Antibody Fv substitutions against cell division protein SepF

The target was SepF from Synechococcales: MRKLYGTGLEVVLVSPRRFQEAQKAVVAVREQKVVVLQAQQMEPDLAQRTIDFVAGGVQAIEGQAERLDATTFLFAPALVQISQLKAQPE

The starting Fv, numbered sequentially along its heavy (H:) and light (L:) chains, was: VH: EVQLQQSGVELVRAGSSVKMSCKASGYTFSKYAMNWVKQRPGQGLEWIGYNYLPVDFITYNEKFKGKTTLTVDKSSNTAYMQLRSLTSEDSAVYFCARGLDENEFTLLEYWGQGTTLTVSS VL: DIQMTQIPSSLSASLGDRVSISCRASQDIYDDLNWYQQKPDGTIKLLIYFASNLASGVPSRFSGSGSGTDYSLTISNLEQEDIATYFCQQDYGPTPTFGGGTKLEIK

The two are predicted to dock like this:
């Protein structure tokens, strides 16, 4: 099957065990991919330093960062539109 | 052939600054992390930091944040390290080193020959 | 920072000998352990990465082993060219750190 030619948005899931594995998240966002970073396998202090590193790298290329939960973050390039859908009717 | 050619011996006075260079050849310079490592005489190795060139992201060892500035000139395939407010503690050999591949930034496969810095009072 | 303790600090051995160098981390580093050789002229090269993988062009008389916090570099059948200082490095945490080095001399 041929990959769709740059017209498809790729979402990459990164569940790092070590700090160096998370550096690929920055590269992926620079390549115009959306990254979901799941840091629950890391010790809390390492997880925080890892999240800060990735957020800094994404910010340097004018990307976006959204916390999804305590250990899960979404990183996206600037052109990706992120919308929050209501959880309950009002 | 991958080569990292570092600038020559530096003899400088305390309190001044120095900027040393590391010229890369034999690979695509902009695809890898360039690291710097300090070795004081008779002592081990200390990692200083890297510039991850694909995204121009610079990371420092906390010990060196106020001491060092890492820069690159991609058009000349050259990395630079500047040390400021020099003291005798900065007298050392300084190496540049390239990460193993695009994914392993601080696994140091190729090393420059080192630049010897002597700081006089 | 993760501390790397390297033993011995120096070692003297004869040609053809088998020697081992120990490296201990202050915490589990999950095999993220590399070994480097620094020749007397100061040049440095990678020997072993991820605890046990031989780097390109490195003779098979070099081997790495260990896990968790305890790692070893073994050199079998020592040759004159093995005169060097050997360093371990952890590459698991945000700040890579090195052992203090082991200077190997051949009698």
């Amino acid at each position: 099957m041929r990959k769709l030619y740059g017209t498809g948005l790729e979402v990459v899931l990164v569940s790092p065990r070590r700090f160096q594995e998370a550096q690929k998240a920055v590269v992926a966002v620079r390549e115009q991919k959306v990254v979901v970073l799941q840091a629950q396998q890391m010790e809390p202090d390492l997880a925080q330093r890892t999240i800060d590193f990735v957020a800094g790298g994404v910010q340097a290329i004018e990307g976006q960062a959204e916390r999804l939960d305590a250990t899960t973050f979404l990183f996206a390039p600037a052109l990706v539109q992120i919308s929050q859908l209501k959880a309950q009717p009002e | 052939e991958v080569q990292l050619q570092q600038s020559g011996v530096e003899l400088v006075r305390a309190g001044s600054s120095v900027k040393m260079s590391c010229k890369a050849s034999g690979y695509t310079f902009s695809k890898y992390a360039m690291n710097w490592v300090k070795q004081r005489p008779g002592q081990g190795l200390e990692w200083i930091g890297y510039n991850y060139l694909p995204v121009d992201f610079i990371t420092y060892n906390e010990k060196f944040k106020g001491k060092t500035t890492l820069t690159v000139d991609k058009s000349s395939n050259t990395a630079y390290m500047q040390l400021r407010s020099l003291t005798s503690e900065d007298s050392a050999v300084y190496f540049c080193a390239r990460g193993l591949d695009e994914n392993e930034f601080t696994l140091l496969e190729y090393w420059g020959q080192g630049t010897t810095l002597t700081v006089s009072s | 920072d993760i501390q790397m303790t390297q033993i011995p600090s120096s070692l003297s051995a004869s040609l053809g000998d088998r020697v081992s160098i120990s490296c201990r981390a202050s915490q589990d580093i999950y095999d993220d352990l590399n070994w480097y050789q620094q020749k007397p002229d100061g040049t440095i090269k990678l020997l072993i990465y991820f605890a046990s993988n031989l780097a390109s062009g490195v003779p098979s008389r070099f081997s790495g082993s260990g896990s968790g916090t305890d790692y070893s570099l073994t050199i079998s059948n020592l040759e004159q060219e093995d005169i060097a200082t050997y360093f371990c490095q952890q590459d698991y945490g945000p700040t890579p750190t090195f052992g203090g080095g082991t200077k190997l001399e051949i009698k």

All structures and effects on binding described here were computed, not measured.

1. The first candidate was H:p.Val55Trp + L:p.Pro94Phe. H:Val55, in CDR-H2, rested against Val26 and Arg30 of the target, whose residues go unprefixed here, while L:Pro94, in CDR-L3, lay against Phe19, Leu46 and Arg49. The pair appeared severely detrimental to predicted binding. No reliable pose emerged, perhaps because one or both aromatic rings were too large for these helical surfaces.

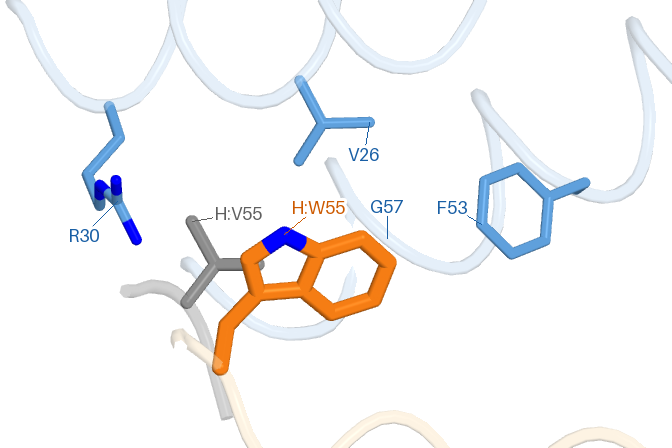
H:p.Val55Trp beside Val26, Arg30, Phe53 and Gly57, with the old side chain gray, the new one orange and target residues blue. These views use one predicted model apiece and draw its polar contacts as dashes; the text follows the consensus of the predictions, so the two can differ.

2. In H:p.Thr106Leu + L:p.Tyr30Trp, the CDR-H3 threonine had only grazed Gln20, and the CDR-L1 tyrosine had no lasting contact. The pair was expected to improve binding and became the running best. H:Leu106 packed against Phe19 and Gln20 and made a backbone hydrogen bond to Gln20, while L:Trp30 stayed unengaged. Leucine's longer nonpolar reach was the likelier cause, though it was not tested alone.

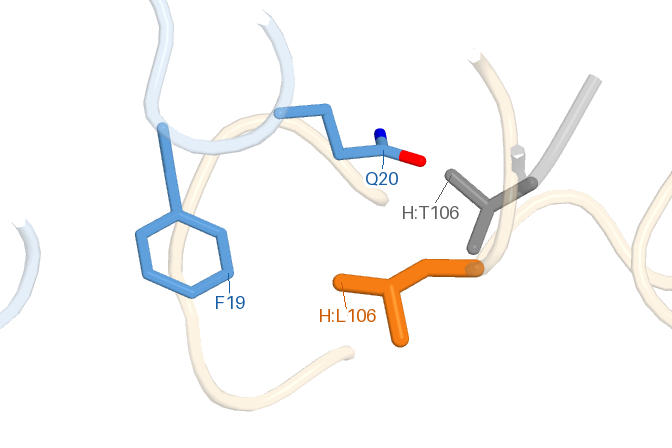
H:p.Thr106Leu with Phe19 and Gln20.

3. H:p.Glu104Ser replaced a CDR-H3 glutamate that formed a salt bridge with Arg18. The modelled interaction gained strength over the running best, and serine was carried forward. It hydrogen-bonded to Arg18, while contacts shifted in CDR-H2. Since L:Asp32 and L:Asp91 had paired with this arginine from the start, a small polar partner may have fitted better than another acid.

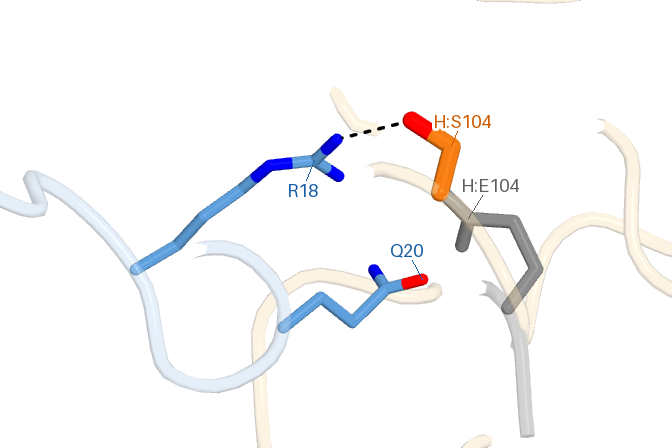
H:p.Glu104Ser with Arg18 and Gln20.

4. H:p.Asn103Tyr altered the neighboring asparagine, which hydrogen-bonded to Lys24 and made a backbone hydrogen bond to Arg18. Predicted binding went down. Tyrosine leaned on Lys24 but kept neither bond, and H:Ser104 also let go of Arg18. The ring probably disturbed a loop that depended on close polar contacts.

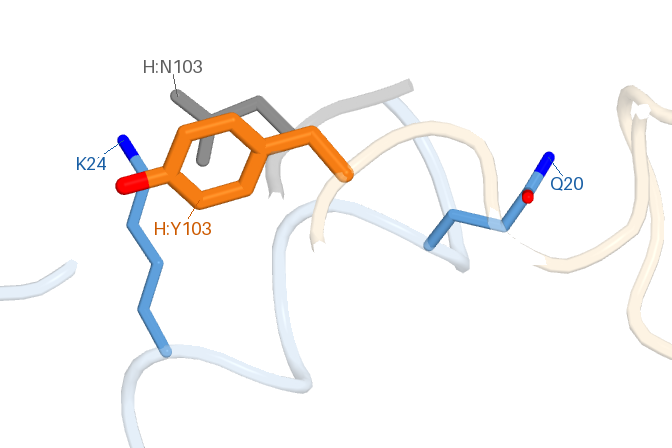
H:p.Asn103Tyr with Gln20 and Lys24.

5. H:p.Asn103Trp + L:p.Tyr92Trp changed the same asparagine along with a CDR-L3 tyrosine that lay against Arg18 and Leu46. This form was predicted to grip the target far less tightly. It had no dependable pose to inspect. Excess bulk at H:103 would agree with the previous candidate, but either tryptophan could have been responsible.

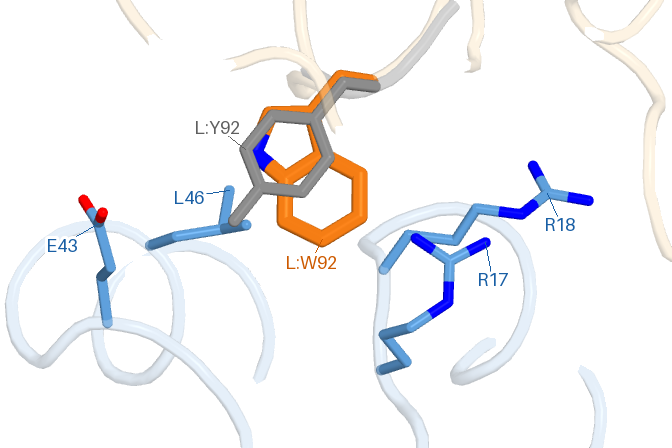
L:p.Tyr92Trp with Arg17, Arg18, Glu43 and Leu46.

6. L:p.Gly93Leu + L:p.Pro94Gly changed a glycine that brushed Phe19 and the proline that covered Phe19 and Arg49. The pair appeared highly detrimental to modelled binding. The complex could not be placed with confidence. Glycine permits unusual backbone angles and proline restricts them, so replacing both may have reshaped CDR-L3.

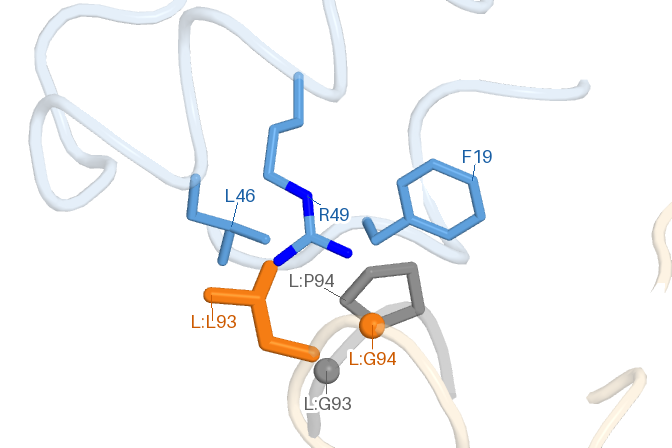
L:p.Gly93Leu + L:p.Pro94Gly, laid onto the earlier design's pose, with Phe19, Leu46 and Arg49.

7. H:p.Val55Tyr + L:p.Tyr92Asp replaced the valine, by then against Val26, Val27 and Arg30, and the tyrosine against Arg18 and Leu46. The pair was expected to weaken binding greatly. Again the pose was uncertain. A ring at H:55 might have crowded the helix, or aspartate might have been repelled by nearby Glu43.

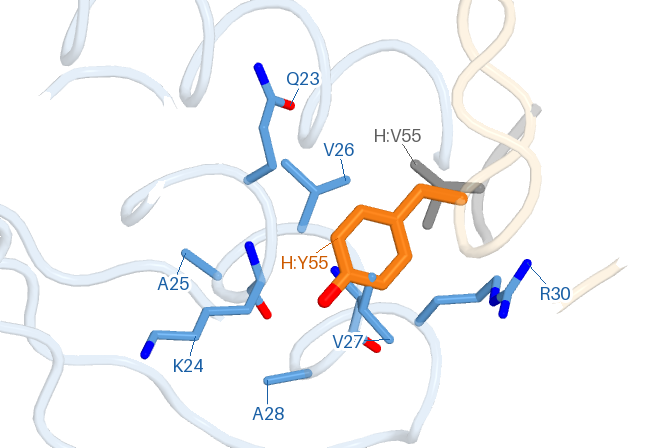
H:p.Val55Tyr, laid onto the earlier design's pose, with target residues including Val26, Val27 and Arg30.

8. In H:p.Tyr52Asn + H:p.Asn103Asp, the CDR-H2 tyrosine had packed against Gln23 and Val27, and the asparagine had bonded to Arg18 and Lys24. The computed interaction gained strength, making this the running best. H:Asn52 hydrogen-bonded to Gln23, which H:Glu102 now also engaged. H:Asp103 kept the backbone bond to Arg18 but lost the bond to Lys24. A polar partner for Gln23 and negative charge near basic residues were both plausible, inseparable contributions.

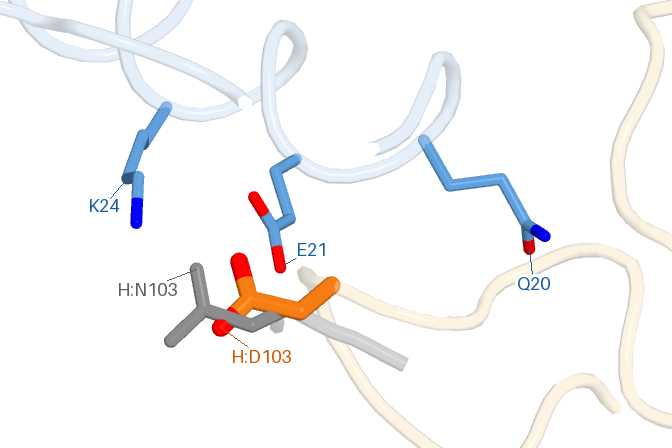
H:p.Asn103Asp with Gln20, Glu21 and Lys24.

9. H:p.Ser104Leu + L:p.Gln27Tyr replaced the serine bonded to Arg18 and a CDR-L1 glutamine that skimmed Glu43. Predicted binding fell. Leucine scarcely reached Arg18 and Gln20, and tyrosine found no stable partner. H:Asp103 and L:Asp91 also lost bonds to Arg18, suggesting that a nonpolar side chain unsettled this polar network, although the tyrosine's share was unknown.

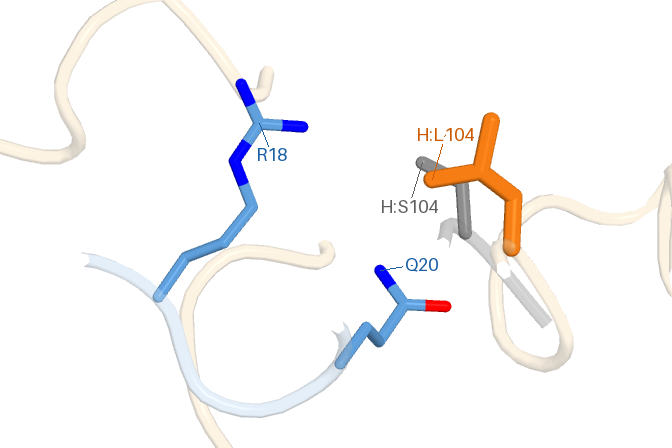
H:p.Ser104Leu with Arg18 and Gln20.

10. H:p.Val55Ile enlarged the valine, which touched Gln23, Val26 and Arg30 and made a backbone hydrogen bond to Arg30. This form was modelled to grip about as tightly, so valine stayed. Isoleucine preserved the Val26 and Arg30 contacts and reached Phe53, but H:Phe57 left Phe53 for Gly56. The extra carbon seemed merely to redistribute the packing.

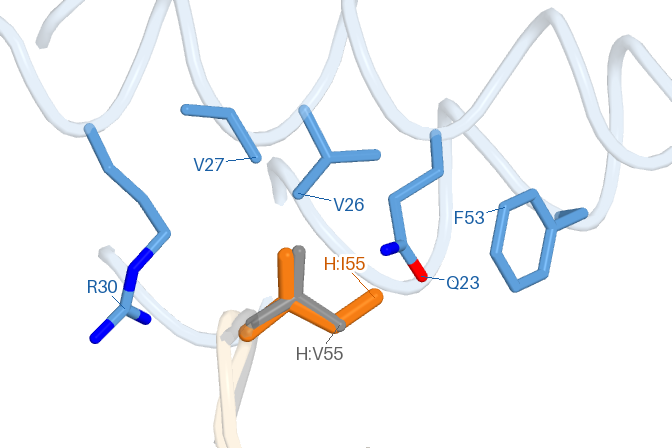
H:p.Val55Ile with Gln23, Val26, Val27, Arg30 and Phe53.

11. H:p.Pro54Leu replaced a CDR-H2 proline with only glancing contact to Gln23 and Arg30. It appeared essentially inconsequential for predicted binding and was not kept. Leucine settled against Gln23 and Val27, but packing was lost between H:Glu102 and Gln23 and between L:Phe50 and Arg18, possibly canceling the gain.

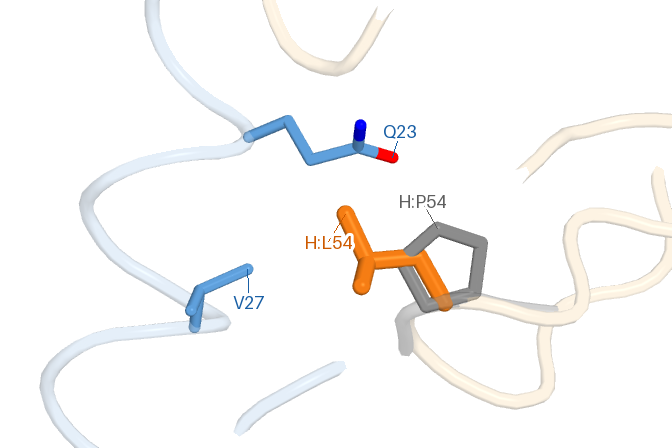
H:p.Pro54Leu with Gln23 and Val27.

12. Next came H:p.Phe105Gln + L:p.Asp32Trp. The CDR-H3 phenylalanine packed against Gln20, Gln23 and Phe53, with a backbone bond to Gln20, and the CDR-L1 aspartate formed a salt bridge with Arg18. The pair was expected to weaken binding sharply. Glutamine retained only the backbone bond, while tryptophan lay against Arg17 and Arg18 without pairing their charge. H:Asp56 also lost its salt bridge with Arg30. Removing aromatic packing and a charge pair together probably cost more than the new contacts returned.

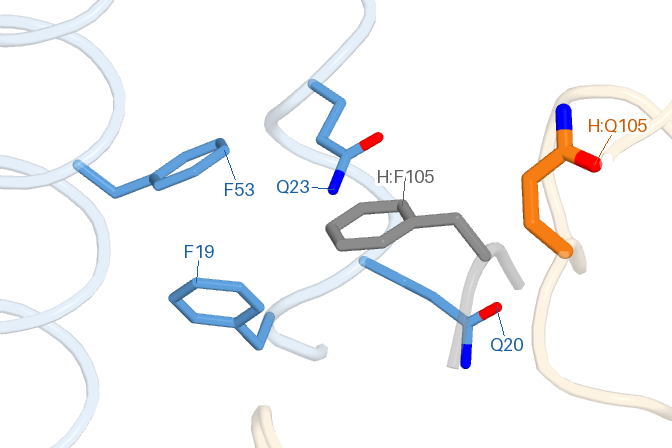
H:p.Phe105Gln with Phe19, Gln20, Gln23 and Phe53.

13. H:p.Asp103Asn + H:p.Phe105Trp restored asparagine where aspartate made a backbone bond to Arg18, and enlarged the ring against Gln20, Gln23 and Phe53. The predicted interaction lost strength against the running best. Both positions kept their contacts and tryptophan added Phe19, but H:Val55 released Arg30 and H:Glu102 stopped packing against Gln23. Either the larger ring or the missing charge could have shifted the fit.

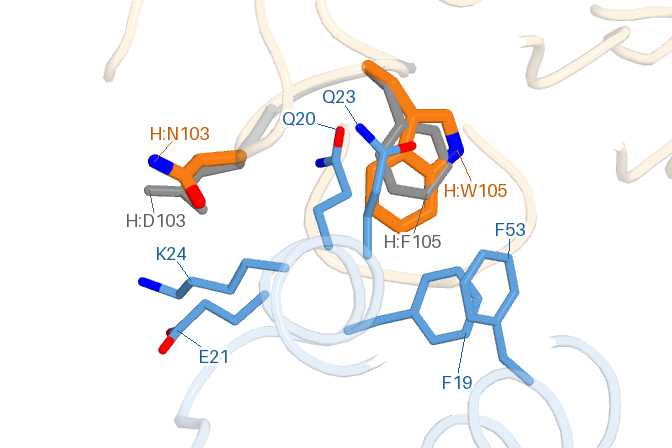
H:p.Asp103Asn + H:p.Phe105Trp with Phe19, Gln20, Glu21, Gln23, Lys24 and Phe53.

14. H:p.Leu106Tyr replaced the leucine that packed against Gln20 and made a backbone bond to it. Computed binding went down. Tyrosine kept both contacts and added Phe19, and CDR-L1 picked up Arg17, yet the same Arg30 and Gln23 contacts disappeared as in the previous candidate. Extra bulk may have tilted the binder away from that part of the helix.

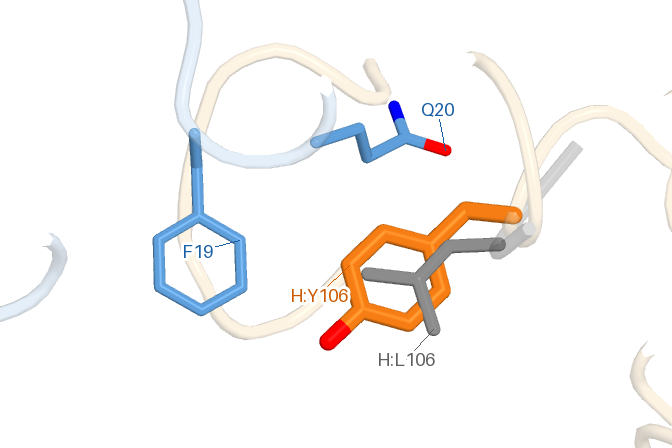
H:p.Leu106Tyr with Phe19 and Gln20.

15. L:p.Tyr92Arg replaced the CDR-L3 tyrosine, which by then packed only against Leu46. This form was predicted to grip more tightly and was kept. Arginine still lay against Leu46, but also formed a salt bridge with Glu43 and hydrogen-bonded to the Arg17 backbone. Elsewhere, H:Asp103 paired with Lys24 and H:Phe105 reached Phe19. Arginine's long aliphatic stem and charged tip apparently suited a nonpolar patch bordered by an acid.

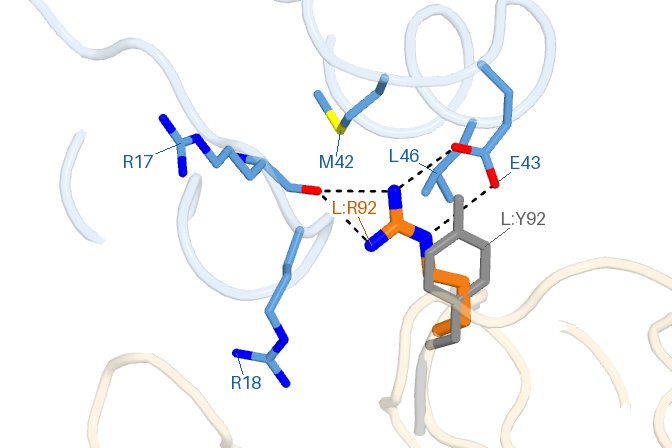
L:p.Tyr92Arg with Arg17, Arg18, Met42, Glu43 and Leu46.

The best design overall carried H:p.Tyr52Asn + H:p.Asn103Asp + H:p.Glu104Ser + H:p.Thr106Leu + L:p.Tyr30Trp + L:p.Tyr92Arg. Its interface was confidently modelled, and its predicted binding far exceeded that of the start: VH: EVQLQQSGVELVRAGSSVKMSCKASGYTFSKYAMNWVKQRPGQGLEWIGYNNLPVDFITYNEKFKGKTTLTVDKSSNTAYMQLRSLTSEDSAVYFCARGLDEDSFLLLEYWGQGTTLTVSS VL: DIQMTQIPSSLSASLGDRVSISCRASQDIWDDLNWYQQKPDGTIKLLIYFASNLASGVPSRFSGSGSGTDYSLTISNLEQEDIATYFCQQDRGPTPTFGGGTKLEIK

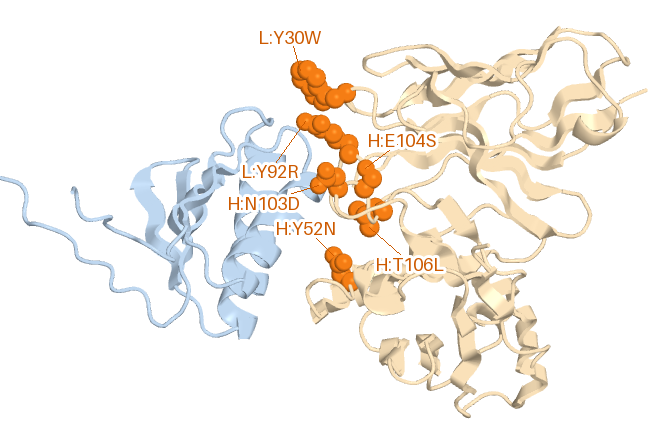
The final complex, with the target pale blue, the binder pale orange and side chains that differ from the start as orange spheres.

The predictions favored a binder that surrounded Arg18 with acids at L:32 and L:91 and a small hydrogen-bonding serine at H:104. They favored further charge pairs, with aspartate at H:103 for Lys24, aspartate at H:56 for Arg30 and arginine at L:92 for Glu43, plus polar contacts to Gln23 from H:Asn52 and H:Glu102. The preferred packing came from phenylalanine at H:105 and H:57 against Phe53, leucine at H:106 against Gln20, valine or isoleucine at H:55 against Val26, and proline at L:94 against Phe19 and Arg49.

They argued against tyrosine at H:103 or H:106, and against added contacts that cost the hold on Arg18, Gln23 or Arg30. Less certainly, since these changes came only in pairs, they disfavored aromatics at H:55, leucine at H:104, and replacing H:Phe105, L:Asp32 or the L:Gly93–L:Pro94 segment.